# Side-chain swaps in a minibinder against a bacterial carrier domain

The target is a bacterial carrier domain-containing protein.

Target sequence: MKDKIETIILEALNEVLEDNGIDHKLNSEDILFGDKGILDSMDLVNALVEIESRIADEFDKDISIVNEKAFSMKNSPFSNVNRLTEFVSELV

Starting binder: SPPVEEFLELIFDILDKIINGEFKDLDSLLKIVLDIRDEFKELVDEGISKEEIDYILDVLDKKLEDLTSERGRKFIKAVLRIIKKV

This is the structural model for those sequences.
């Protein structure tokens, strides 16, 4: 379950980077967002929307990654792939 | 139709602000995305036709071709993703 969710997340992130003309493939340890992150805020938004779409298709379940919970978390789930995978896994 | 034009006006008003450097923080962008998704879902719930959806997509695609602002282009791409999901 978690491995499949991580794969979906990585594929969605890489698609957003490819749309931006960036030929860099992310792995589970890469820093996504923040001071050393590869994504700016708009890139992250695009990726989250894409992940929601792919999760709905794969698991036949509508999740909201972009929700009030994500806003209130002291340690953002968007800083790296591992944290994002954990967060998305709890929503599925 | 007036609801479709109002939705497009909302999108382009936000686009202008984004091009001018507003909403750079993640929290404000996520809130905008939630608002846009809710507005489009309301439009669909009120009975928007496929032809009206195609019109919105065509307008946004054409705007994307004209844009030189990278943040603006990314924003329109995000809106397109939202519309296609709903």

All structures and binding changes described here are computational predictions rather than experimental observations.

## Round 1

I18V + K74G + K85H leaves predicted affinity about the same, so the starting design remains the template. Binder Gly74 gives up salt bridges to target Asp40 and Asp43 but keeps a backbone hydrogen bond to Asn46, while His85 loses the bridge to target Glu52. These ion pairs appear dispensable here.

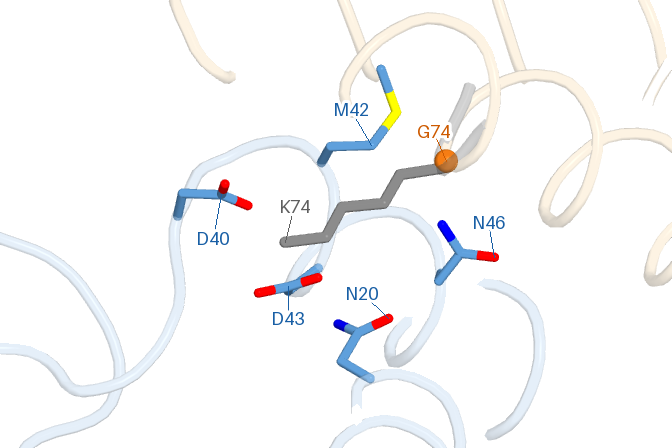
K74G, with the old side chain gray, the new residue orange, and target residues including Asp40, Asp43 and Asn46 blue. These views use one predicted model apiece and draw its polar contacts as dashes; the text counts only contacts that most of the models share.

## Round 2

With K24M + L29I + L30K + A78S, computed binding goes down. Binder Leu30 lay against target Val66 and Phe71; Lys30 leaves Phe71 and pairs with Glu52, which loses its bridge to binder Arg37. The backbone bond from position 24 to target Ser41 also disappears. Either change could contribute.

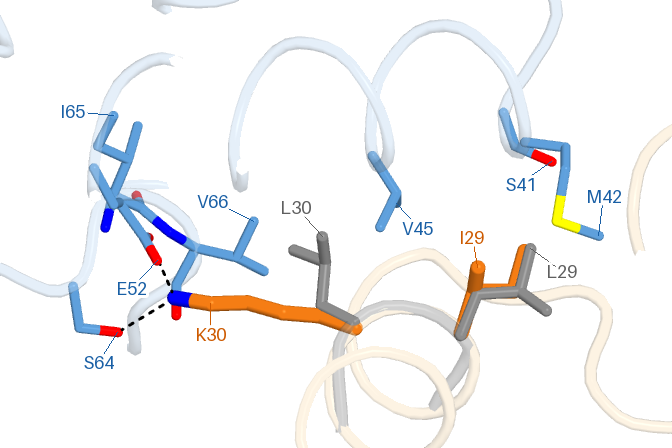
L30K and L29I near target Val45, Glu52 and Val66, with the old binder superimposed on the new pose.

## Round 3

K74R + F75H + R81Y is expected to reduce affinity greatly. In the template, Phe75 touches target Met42, and Arg81 binds target Asp19, Glu50 and Asn46. The variant cannot be placed reliably on the target, so there are no new contacts to interpret.

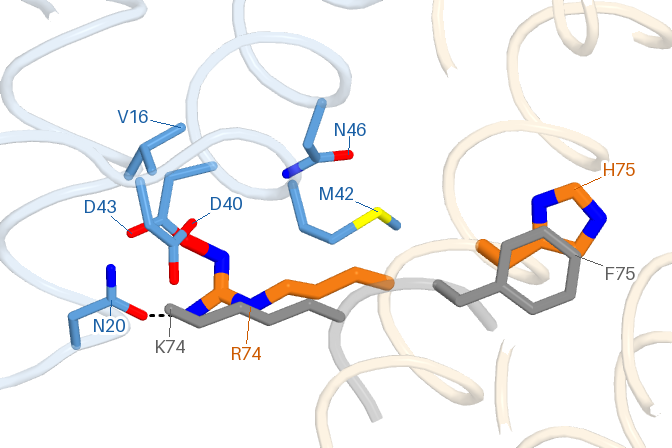
K74R and F75H with target Asp40, Met42 and Asp43.

## Round 4

Predicted affinity is much lower for I18Y + L30I + K74L + A78Y. Binder Leu74 cannot form lysine's salt bridges. Tyr78 reaches target Val49 while binder Ile82 loses it, suggesting that the large ring crowds this part of helix 4.

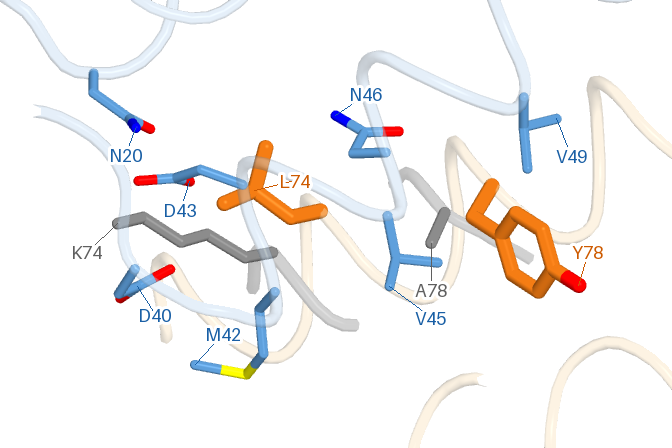
K74L and A78Y beside target Asp43, Asn46 and Val49.

## Round 5

K31I + L34E + F75I makes little difference to computed binding and is not retained. Binder Glu34 loses leucine's packing against target Val66 and Phe71, but Ile31 now rests on that phenylalanine, perhaps compensating. Binder Ile75 preserves the contact with target Met42.

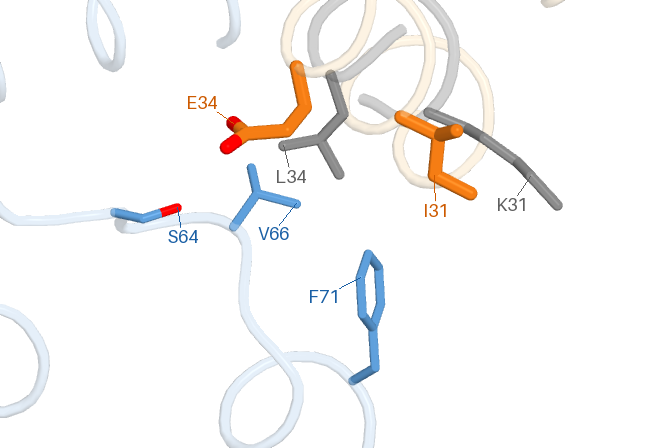
L34E and K31I near target Ser64, Val66 and Phe71.

## Round 6

The K74A + R81L + K85I variant is expected to be a weaker binder. All three positions lose their salt bridges. Since round 1 tolerates such losses at 74 and 85, the likelier cause is removing binder Arg81 from target Asp19, Glu50 and Asn46.

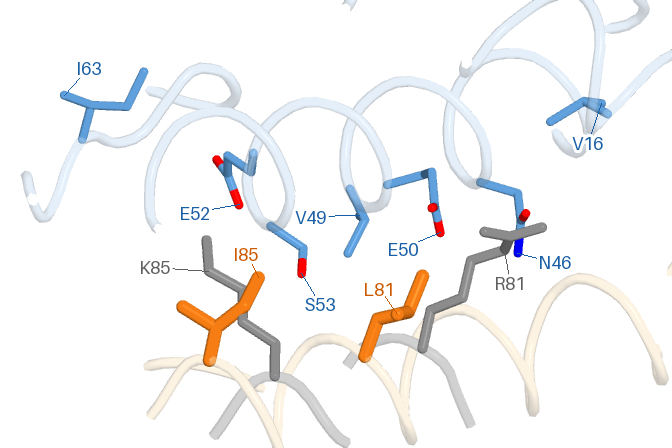
R81L and K85I facing target Val49, Glu50, Glu52 and Ser53.

## Round 7

K24T + L34V + K74R holds predicted affinity roughly level, and the template stays. Much of the chemistry is conserved: binder Thr24 keeps the backbone bond to target Ser41, Val34 still touches target Val66, and Arg74 bridges the same two aspartates.

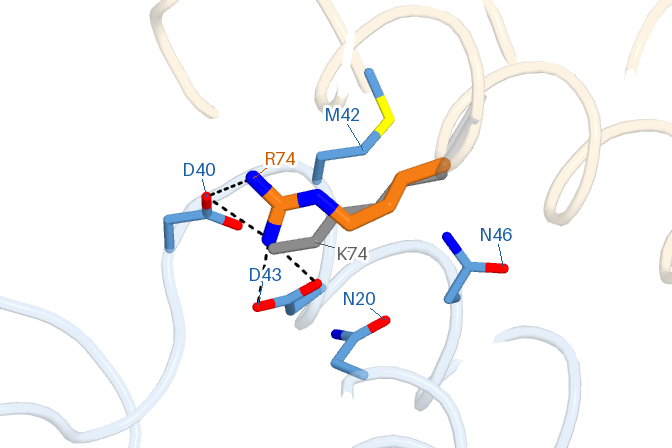
K74R with target Asp40, Asp43 and Asn46.

## Round 8

Computed binding goes down with I18K + D27E + K31Y + K74R. Binder Glu27 and Tyr31 both contact target Phe71, and the previously tolerated Arg74 keeps its bridges. Lys18, however, loses isoleucine's contact with target Met42, so a charge at this hydrophobic position may be the liability.

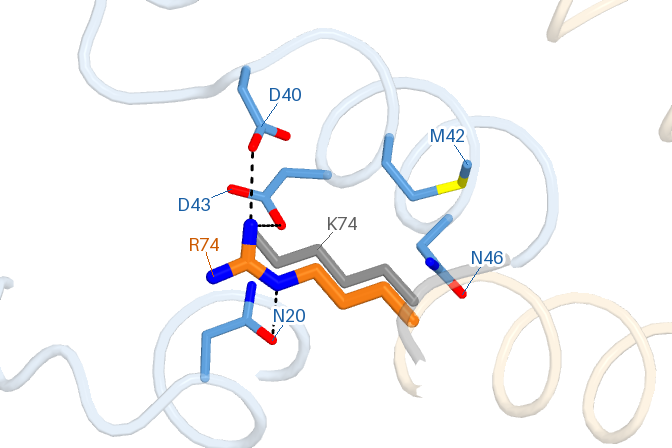
K74R among target Asn20, Asp40, Met42 and Asp43.

## Round 9

L26N + L30I + R81H lowers predicted affinity. Binder Leu26 sits among target Phe33, Ser41, Leu44 and Phe78, whereas polar Asn26 reaches only the first two. His81 also lacks arginine's salt bridges, so both hydrophobic and electrostatic losses are plausible causes.

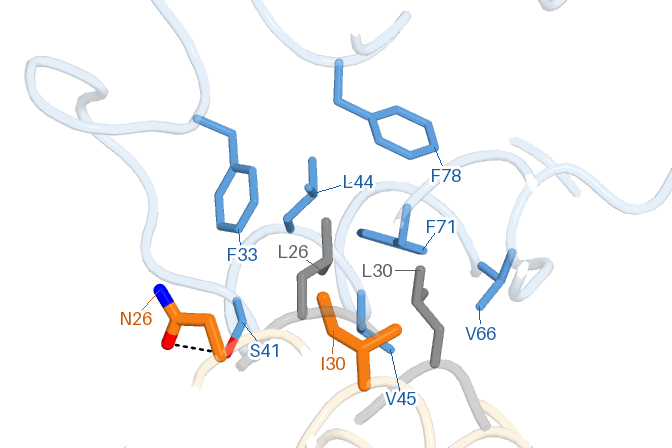
L30I and L26N near target Phe33, Leu44, Phe71 and Phe78.

## Round 10

D38K + K77R + A78L + K85Q is expected to enhance affinity, and the variant becomes the template. On binder helix 4, Leu78 keeps alanine's backbone bond to target Asn46 and adds packing against Val45, Asn46 and Val49, plausibly filling underused space. Arg77 reaches target Asp19, Gln85 hydrogen-bonds to target Glu52 in place of a salt bridge, and Lys38 makes no lasting contact. Their contributions cannot be separated.

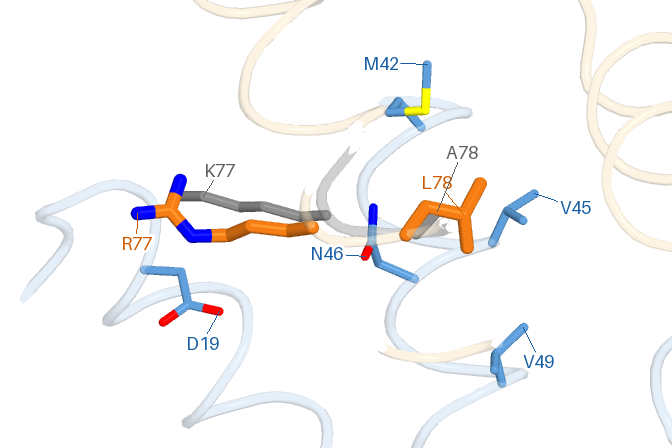
A78L and K77R beside target Asp19, Val45, Asn46 and Val49.

## Round 11

L30E + V33A + F75L leaves computed binding essentially unchanged, and the round 10 template stands. Binder Ala33 and Leu75 only graze the target. Glu30 loses target Val66 and Ala70 but stays against Phe71 and hydrogen-bonds to the Glu68 backbone, which may offset the thinner packing.

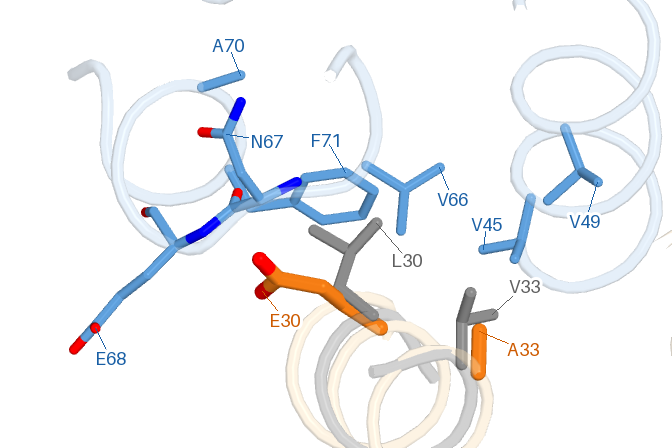
L30E and V33A near target Val66, Glu68 and Phe71.

## Round 12

Predicted affinity is far lower after L30F + F75D + R81Y. Although binder Phe30 packs extensively, Tyr81 forfeits bridges to target Glu15, Asp19 and Glu50. Asp75 also sets a carboxylate against target Met42, probably a poor fit for a hydrophobic spot on an acidic surface.

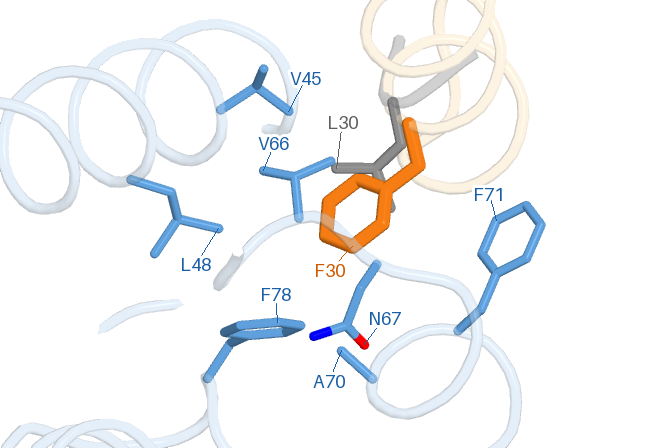
L30F among target Val45, Leu48, Val66, Phe71 and Phe78.

## Round 13

With L30M + L34V + L57R, computed binding goes up, and all three swaps are carried forward. On binder helix 2, Met30 keeps target Val66 and trades Ala70 and Phe71 for Phe78, perhaps helped by its flexibility. Val34 retains only target Asn67, and Arg57 on helix 3 has no stable target partner. The contacts do not clearly explain the gain.

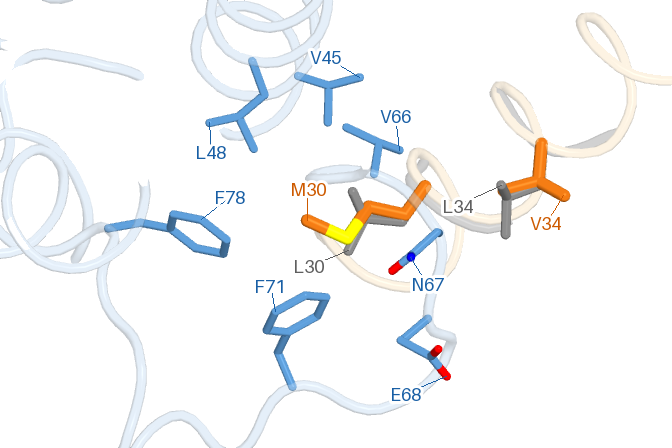
L30M and L34V with target Val66, Asn67, Phe71 and Phe78.

## Round 14

L29V + V33T + K50R + R71Q is expected to give a stronger binder, which becomes the template. Binder Val29 and Thr33 keep their predecessors' contacts and both add target Val45, while Leu26 gains a backbone bond to target Ser41. Compact, β-branched side chains may seat helix 2 more snugly. Binder Arg50 and Gln71 make little or no contact.

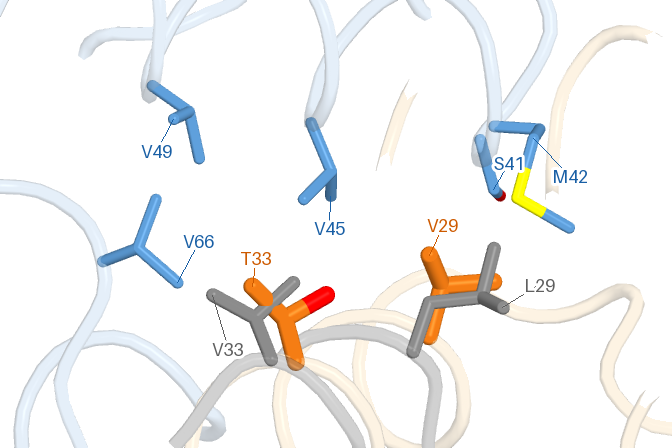
L29V and V33T beside target Ser41, Met42, Val45 and Val66.

## Round 15

V34A + K74D + L78Q sends computed binding sharply down. Binder Asp74 now faces target Asp40 and Asp43, and repulsion probably costs more than merely removing lysine. Packing also thins, as Gln78 loses target Val49 and Ala34 loses target Val66 and Phe71.

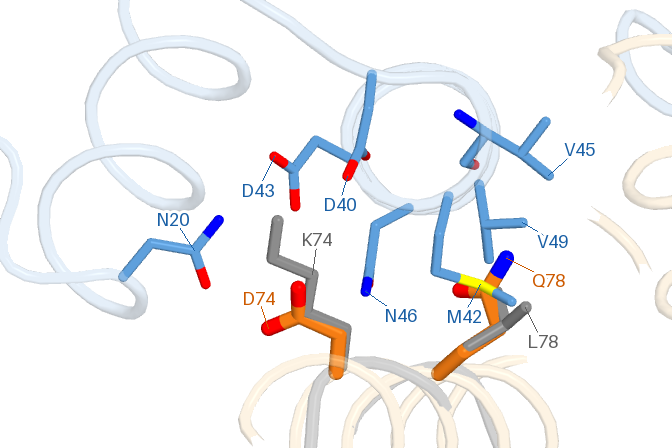
K74D and L78Q near target Asp40, Asp43, Asn46 and Val49.

## Round 16

F23T + V34A + K74S + R77I is expected to reduce affinity. Binder Ser74 and Ile77 give up bridges to target Asp40, Asp43 and Asp19, while Thr23 and Ala34 have no persistent target contact. The losses of charge and packing may add up.

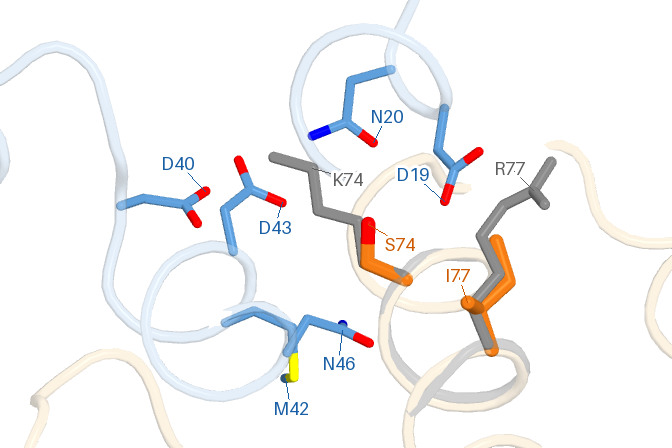
K74S and R77I with target Asp19, Asp40 and Asp43.

## Round 17

For K31Q + R37K + L78A + R81S, predicted affinity is much lower. Binder Lys37 preserves arginine's interactions, but Gln31 leaves target Phe71, Ala78 loses target Val45 and Val49, and Ser81 replaces its salt bridges with a hydrogen bond to target Glu50. Weakening both packing and charge pairing on helix 4 is a likely explanation.

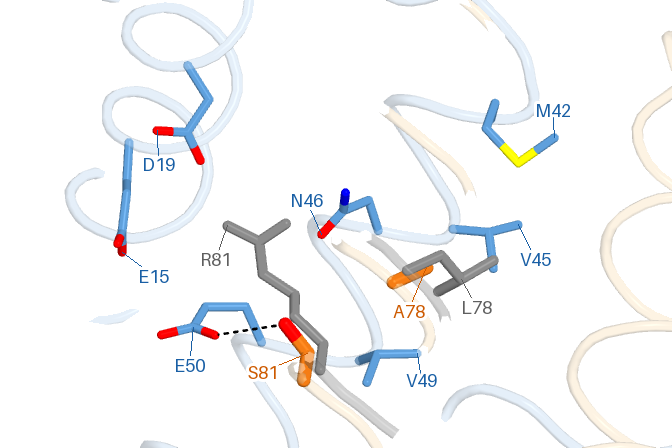
R81S and L78A facing target Glu15, Asp19, Val45, Val49 and Glu50.

## What the target wants from a binder

The best design is the round 14 template, which combines the swaps of rounds 10, 13 and 14. Its predicted affinity is far higher than that of the starting binder, and its interface is modelled with confidence.

Final binder: SPPVEEFLELIFDILDKIINGEFKDLDSVMKITVDIRKEFKELVDEGISREEIDYIRDVLDKKLEDLTSEQGRKFIRLVLRIIKQV

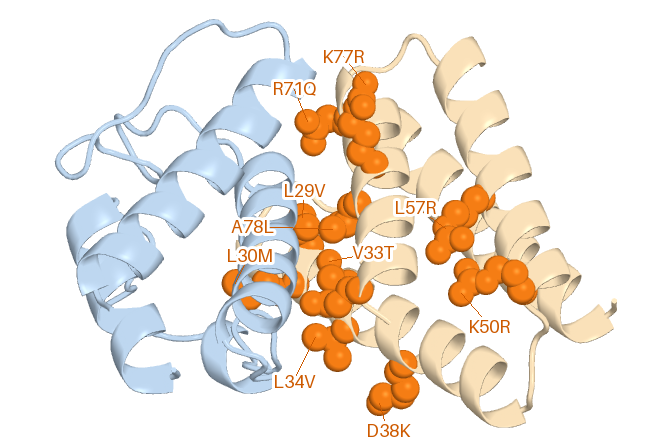
The final complex, with the target pale blue, the binder pale orange, and side chains that differ from the start as orange spheres.

The predictions favor a hydrophobic center flanked by positive charge, although every swap is made in company and individual preferences remain inferences. On binder helix 2, they favor leucine at 26 against target Phe33, Leu44 and Phe78, compact residues at 29 and 33 over target Val45, and methionine at 30 with valine at 34 against target Val66 and Phe71. On helix 4, they favor leucine at 78 across target Val45 and Val49. Binder Ile18 and Phe75 cover target Met42.

Among the charges, binder Arg81 has the most consistent support: it pairs with target Glu15, Asp19 and Glu50, and every variant replacing it has lower predicted affinity. Binder Arg37, Lys74 and Arg77 meet further carboxylates, although 74 tolerates glycine in one combination and 85 needs no charge.

The predictions disfavor combinations that remove binder Arg81, put aspartate at 74 or 75, make 18 charged or 26 polar, shrink 34 to alanine, or place a small, polar or aromatic residue at 78.